# Mutations in a minibinder against thioredoxin reductase

The target is thioredoxin reductase from the Patescibacteria group.

Target sequence: MFDTIIIGAGPAGMTAGIYAARREMKTLIIGKEVGGQVVWASEIENYPGVKKIQSFELIQNFKEHVESFGVEIKTDEVKEIVKKDDFFEIITNNTKYETKTVIVAIGLSPRRLAIKGEEEFAGKGVTYCANCDGPFYRDKEVAVVGGGNSALDAAEMLSKIAKKVYLIHRRDEFKAFEALVSEVKARENIELVLNANISEIKGNTKVEKIEVTNNDGTKKEINVDGVFIEIGRIARTDLVKELAERNERDEILVDEKCRTKTKGLFAAGDVTQIPFKQISSANGQATIAALAAYQYLQLKAGNSADIILDRSIKKNA

Starting minibinder sequence: MTPEDQLALKWLERFALRYHMPREEAERMIAAHEADPAVRRRVFETAAEIRFSGSEDLSPIEAAVSQ

All structures and binding outcomes here are computed predictions, with no affinity measurements behind them.

## Ile30Arg

The first candidate carries Ile30Arg in the binder's second helix, and predicted binding is essentially unchanged. Ile30 has no lasting contact with the target, whereas arginine reaches the target's Phe56. Its long side chain can lie against an aromatic ring, but the added contact brings no evident benefit. The starting design remains the incumbent, the best design so far.

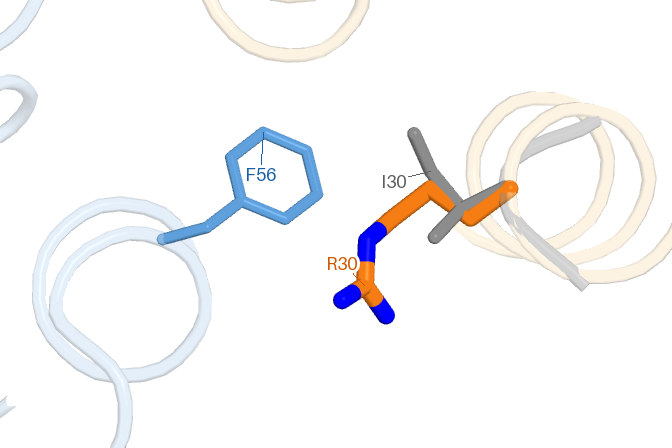
Ile30Arg beside Phe56, with the old side chain in gray, the new one in orange and the target in blue. Each close-up shows one of several predicted models, with close polar atoms joined by dashes; some don't hold up in repeat predictions, and the text doesn't count them.

## Trp11Phe

Trp11Phe, in the first helix, leaves predicted binding about where it was. Both side chains rest against the target's Phe136, so the smaller ring appears to do what the larger indole does. The mutation is not retained.

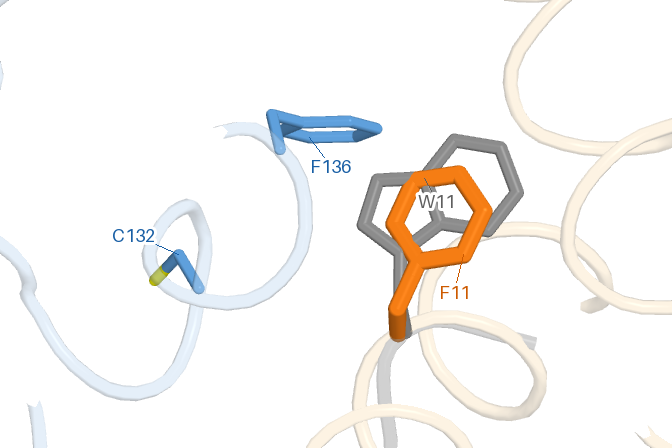
Trp11Phe with target residues Cys132 and Phe136.

## Ala8Pro

With Ala8Pro, also in the first helix, predicted binding shows no clear change. Alanine only grazes the target's Pro135, and proline meets it more fully, but the binder's Glu4 loses contact with target Ile161. The gain and loss may cancel, and the incumbent stays.

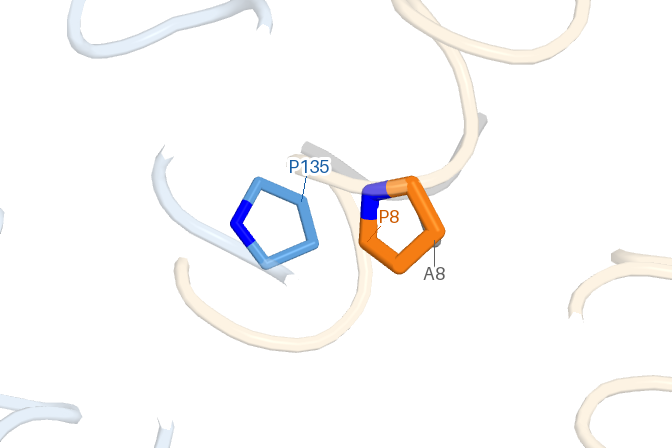
Ala8Pro with the target's Pro135.

## Arg14Glu and Ala26Glu

This candidate pairs Arg14Glu in the first helix with Ala26Glu in the second. Predicted binding is little altered. Arg14 forms a salt bridge with the target's Glu33 and touches its Val39 and Cys132; glutamate gives these up and places one negative charge near another. Meanwhile Glu26 lies against target Phe56 and hydrogen-bonds to Gln60, residues that alanine only brushes.

The binder's Pro3 and Leu7 also rearrange, gaining contact with target Pro135 and Phe136, respectively. Gains may offset the lost salt bridge, but the mutations cannot be judged separately. Neither is kept.

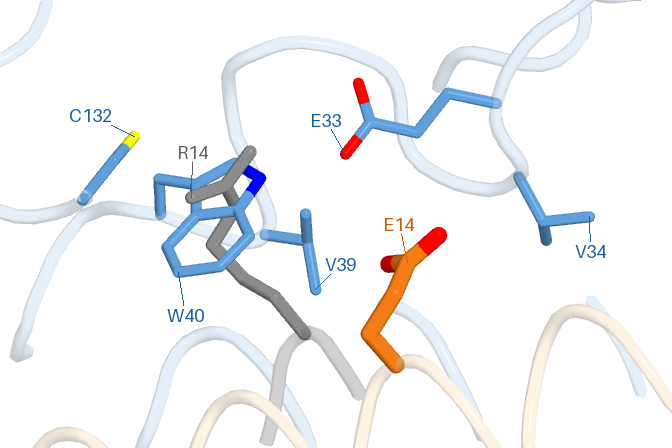
Arg14Glu with target residues including Glu33, Val39 and Cys132.

## Leu7Ala

Leu7Ala shortens a side chain in the first helix, and predicted binding is greatly improved. Leucine touches the target's Asn131, Pro135, Met157 and Ile161, of which alanine keeps only Pro135. The binder's Pro3 leaves target Lys160 for Pro135 and Ile161, and its Ile30 reaches Phe56. Binder Glu4 and Arg14 let go of target Ile161 and Cys132, respectively.

A plausible reading is that leucine, in this particular arrangement, keeps the helix from seating well. The candidate becomes the incumbent.

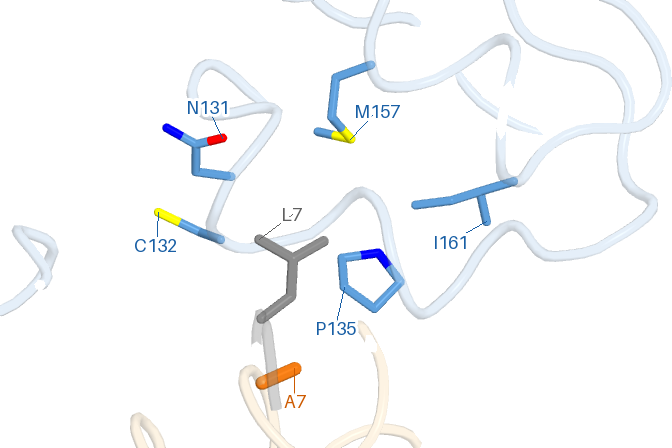
Leu7Ala with target residues including Asn131, Pro135, Met157 and Ile161.

## His20Phe and Phe44Tyr

His20Phe, in the loop after the first helix, comes with Phe44Tyr in the third helix. Predicted binding is sharply reduced. In the incumbent, His20 hydrogen-bonds to the target's Lys63 and the backbone of Ile73, while Phe44 sits against target Pro135 and Phe136.

Phenylalanine cannot make histidine's hydrogen bonds, and tyrosine brings a hydroxyl to a nonpolar patch. Either could be costly, but the candidate cannot be placed reliably on the target, so its contacts are unknown. Both mutations are discarded.

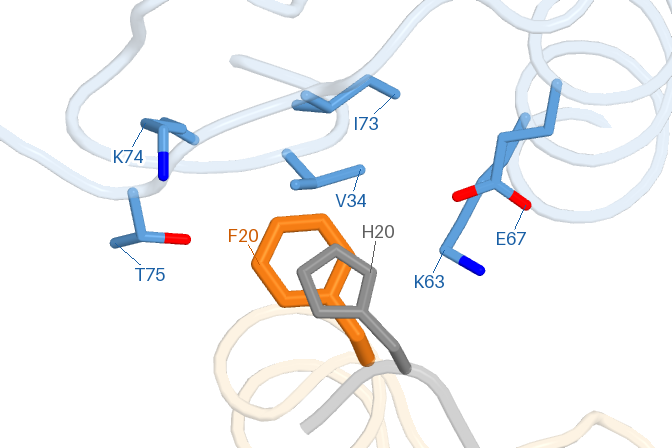
His20Phe with target residues including Lys63, Glu67 and Ile73.

## Arg23Tyr and Ala47Pro

Combining Arg23Tyr in the second helix with Ala47Pro in the third leaves predicted binding heavily reduced. Arg23 touches the target's Gln60, hydrogen-bonds to Asn61 and forms a salt bridge with Glu64. Ala47 meets target Phe136.

Tyrosine lacks the charge for that salt bridge, and proline within a helix removes a backbone hydrogen bond and may bend it. No dependable bound arrangement emerges to show which matters more, and the incumbent stands.

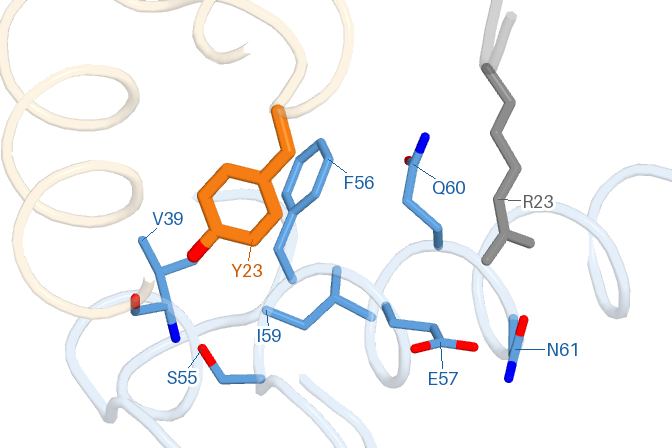
Arg23Tyr, laid onto the incumbent's pose, with target residues including Phe56, Gln60 and Asn61.

## Glu27Tyr and Val39Met

The next candidate has Glu27Tyr in the second helix and Val39Met in the third, and predicted binding is improved. Glu27 makes no consistent contact, but tyrosine settles against the target's Phe56, as does the neighboring binder residue Ala26. Binder position 39 stays clear of the target with either side chain. Elsewhere, the binder's Arg14 lies more closely along target Glu33, and His20 loses its hydrogen bond to the target's Ile73 backbone.

Fuller burial of Phe56 is an attractive explanation, although an indirect effect of methionine is also possible. Both mutations pass into the new incumbent.

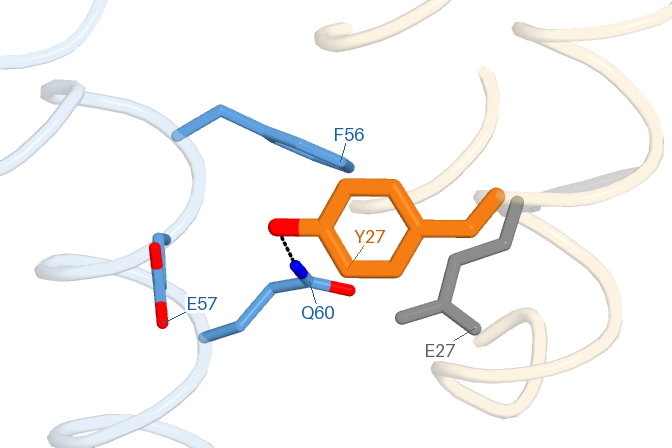
Glu27Tyr with target residues Phe56, Glu57 and Gln60.

## Ala7Leu and His33Phe

Ala7Leu restores the original leucine, alongside His33Phe in the second helix. Predicted binding is improved. Where alanine touches only the target's Pro135, leucine now spans Cys132, Pro135 and Phe136, without its earlier contacts to Asn131, Met157 and Ile161. Neither histidine nor phenylalanine at binder position 33 holds a contact with the target.

Leucine's value thus seems to depend on how it is seated, and here it lies on a nonpolar surface suited to it. Phe33 may help within the binder, so the credit cannot be assigned. This candidate takes over as incumbent.

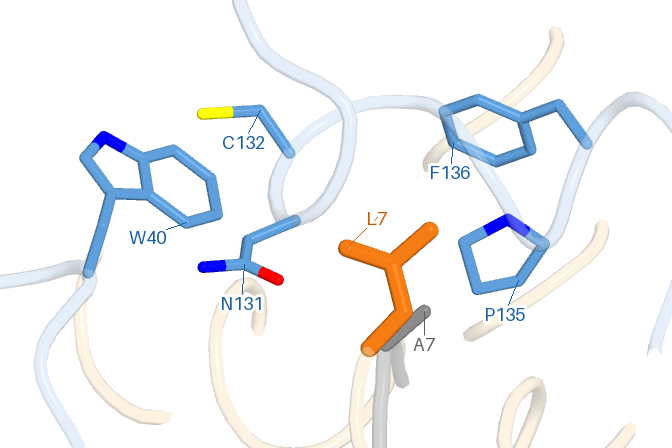
Ala7Leu with target residues including Cys132, Pro135 and Phe136.

## Ala47Leu

Predicted binding is reduced by Ala47Leu in the third helix. Leucine touches the target's Phe136, just as alanine does. The binder's Arg18 gains a salt bridge with target Glu33, but its Pro3 parts from Pro135. The space beside Phe136 may suit only a small side chain, with extra bulk nudging the binder out of position. Alanine is retained.

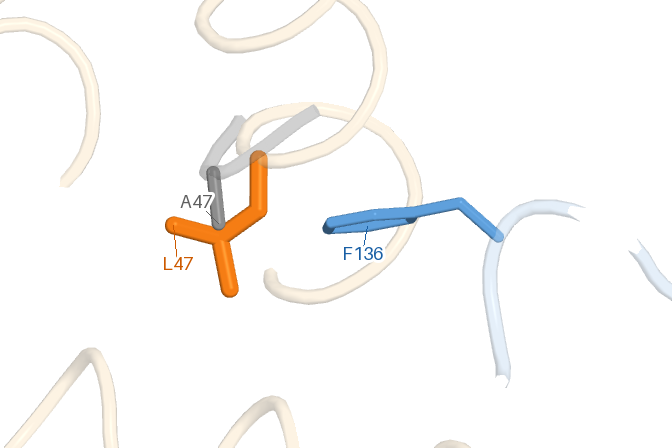
Ala47Leu with the target's Phe136.

## Glu34Lys

Glu34Lys reverses a charge in the second helix, with predicted binding effectively unchanged. Neither side chain engages the target, which probably explains why the sign of the charge matters so little. The incumbent is kept.

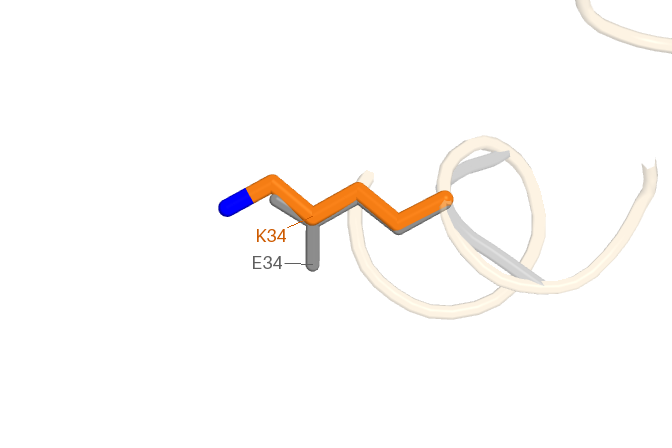
Glu34Lys, with no target residue near enough to be drawn.

## Arg18Ala and Arg51Glu

Arg18Ala in the first helix and Arg51Glu in the third together leave predicted binding greatly reduced. Arg18 rests on the target's Thr75, which alanine hardly reaches. Arg51 lies against target Phe136 and forms a salt bridge with Asp133; glutamate keeps the ring contact but faces Asp133 with a like charge. The binder's Glu56 also ends up near target Glu77, and its Pro3 loses target Ile161.

Repulsion probably contributes, although the loss of Arg18 may share responsibility. Neither mutation goes forward.

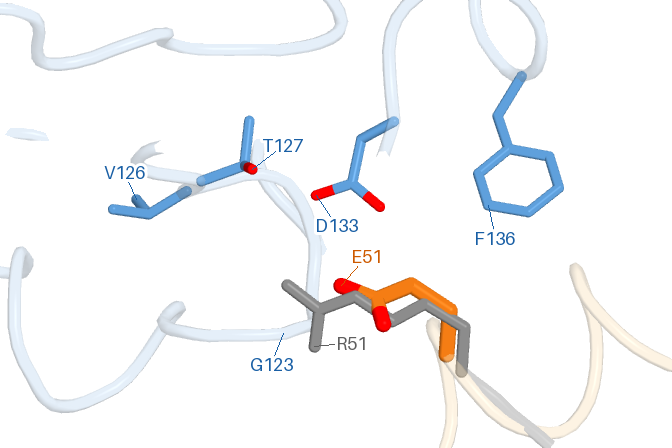
Arg51Glu with target residues including Asp133 and Phe136.

## Tyr27Asn

After Tyr27Asn in the second helix, predicted binding is about the same. In the incumbent, Tyr27 covers the target's Phe56 and hydrogen-bonds to Gln60, whereas asparagine only skims Gln60. The binder's Ala26 also leaves Phe56, while its Arg23 gains a hydrogen bond to Gln60.

That bond may compensate. The ring is evidently dispensable here, which cautions against attributing the earlier gain to tyrosine's contacts alone. The incumbent keeps Tyr27.

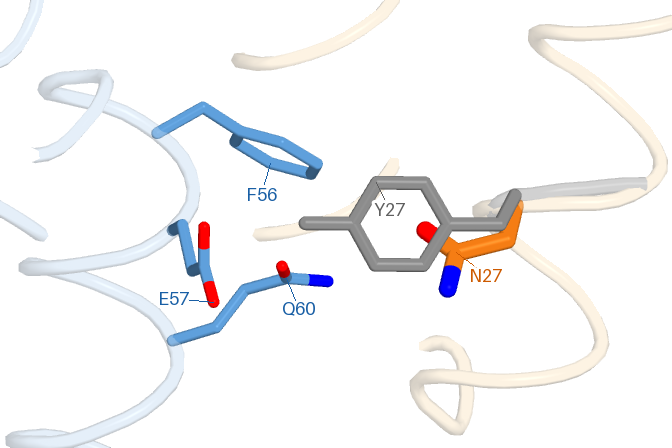
Tyr27Asn with target residues Phe56, Glu57 and Gln60.

## His20Phe and Ala48Trp

When His20Phe in the loop is paired with Ala48Trp in the third helix, predicted binding is reduced. His20 now hydrogen-bonds to the target's Lys63 and Glu67. Phenylalanine touches both, along with Ile73, but cannot supply those bonds. Tryptophan meets target Phe136, which Ala48 already reaches.

Lost polar pairing and crowding at Phe136 are both plausible causes. This candidate does find a bound arrangement, so Phe20 does not always prevent one. The pair is set aside.

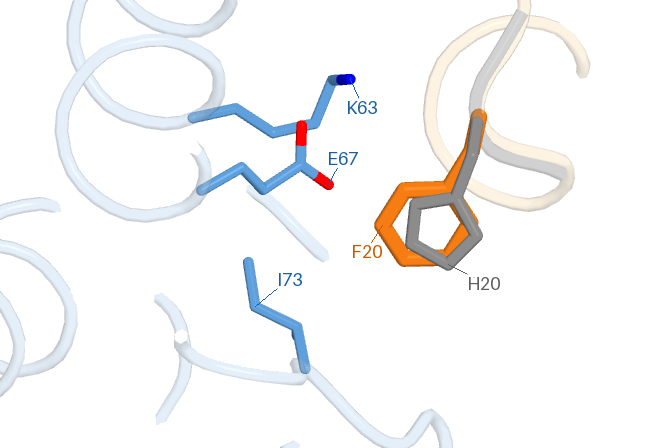
His20Phe with target residues Lys63, Glu67 and Ile73.

## Glu4Trp and Ala16Phe

Glu4Trp and Ala16Phe put aromatic side chains into the first helix, and predicted binding is reduced. Trp4 touches the target's Pro135 and Arg138 and hydrogen-bonds to the Pro135 backbone, but forfeits glutamate's salt bridge with Arg138. Phe16 meets target Phe56, as alanine does.

The binder's Pro3 returns from target Pro135 and Ile161 to Lys160, and its Leu7 trades target Cys132 for Met157 and Ile161. This resemblance to the starting design suggests poorer seating of the helix, which either mutation might cause. Neither is adopted.

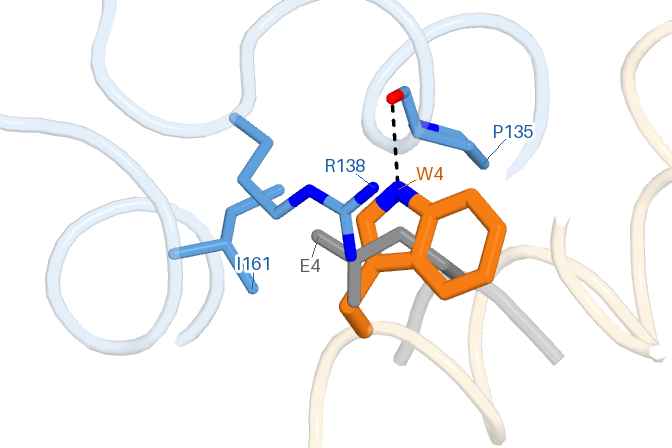
Glu4Trp with target residues Pro135, Arg138 and Ile161.

## Ala16Asp and Ala48Trp

For Ala16Asp in the first helix with Ala48Trp in the third, predicted binding is reduced. Aspartate largely gives up alanine's contact with the target's Phe56, whose nonpolar ring offers little to a carboxylate. Trp48 again meets target Phe136. The binder's Phe52 loses target Tyr137, while its Tyr27 gains packing against Gln60.

Both candidates containing Trp48 fare worse, hinting at limited room, though it is never tried alone. The incumbent holds.

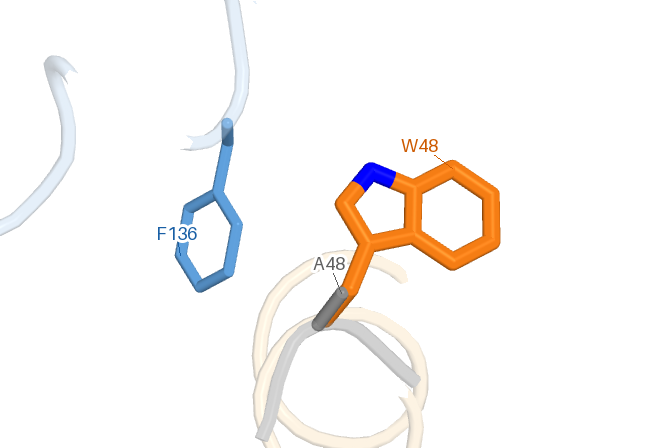
Ala48Trp with the target's Phe136.

## Trp11Gly and His20Val

With Trp11Gly in the first helix and His20Val in the loop, predicted binding is severely reduced. In the incumbent, Trp11 only lightly contacts the target's Trp40 and Phe136, while His20 hydrogen-bonds to target Lys63 and Glu67.

Valine cannot replace those bonds, and glycine may loosen the helix and remove internal packing that phenylalanine could preserve. These remain conjectures, since the candidate's position on the target is too uncertain to read. It is not taken forward.

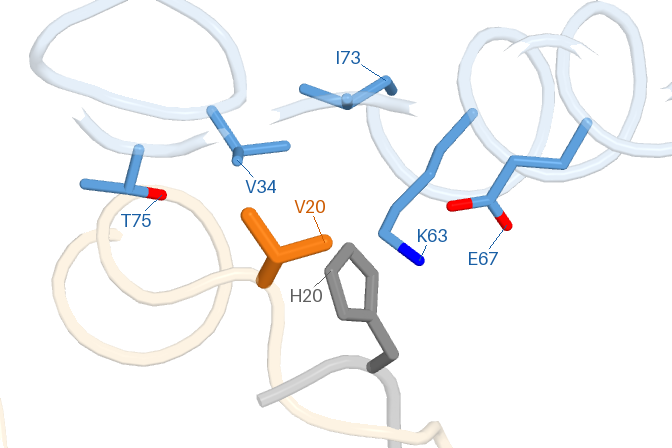
His20Val, laid onto the incumbent's pose, with target residues including Lys63, Glu67 and Ile73.

## What the predictions favor

The best design is the incumbent established by Ala7Leu and His33Phe. It differs from the start by Glu27Tyr, His33Phe and Val39Met. Its predicted binding is greatly improved over the start, and its interface is modelled with confidence.

Final sequence: MTPEDQLALKWLERFALRYHMPREEAYRMIAAFEADPAMRRRVFETAAEIRFSGSEDLSPIEAAVSQ

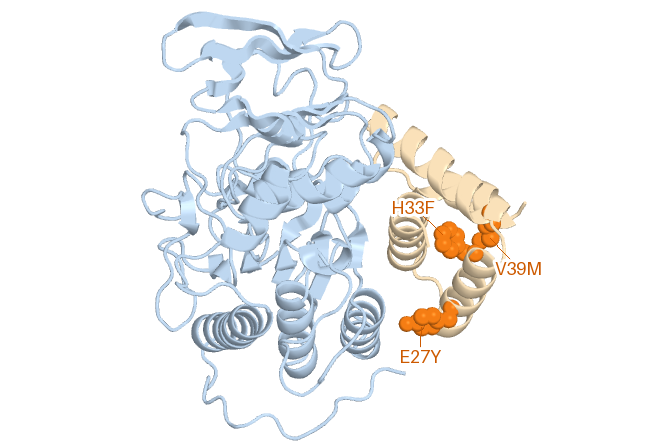
The final complex, with the target in pale blue, the binder in pale orange and the side chains that differ from the start as orange spheres.

The predictions favor close-fitting nonpolar cover over two target patches. Around Pro135 and Phe136, the binder supplies Pro3, Leu7, Phe44 and Phe52, with small alanines at 47 and 48. Position 7 can take alanine or leucine, apparently depending on how the first helix sits. Around target Phe56, the binder supplies Ala16, Leu17, Ala26, Tyr27 and Ile30, though 27 and 30 tolerate polar replacements.

Complementary polar groups border these patches. The binder's Glu4 pairs with target Arg138, its Arg23 with Glu64 and its Arg51 with Asp133. Binder Arg14 pairs with target Glu33 but can be replaced when Ala26Glu accompanies the change. Binder Lys10, never varied, hydrogen-bonds to target Ser55 and the backbone of Val39 and Ala41. Position 20 appears to want a hydrogen-bonding side chain such as histidine for target Lys63 and Glu67.

The clearest thing to avoid is extra bulk at binder position 47. Paired mutations also argue, less directly, against proline there, tryptophan at 48, a large or acidic residue at 16, a nonpolar residue at 20, and loss of the charges at 4, 23 and 51. On this target, added contact alone is a poor guide to predicted binding, and the favored side chains are those that match the local space and charge.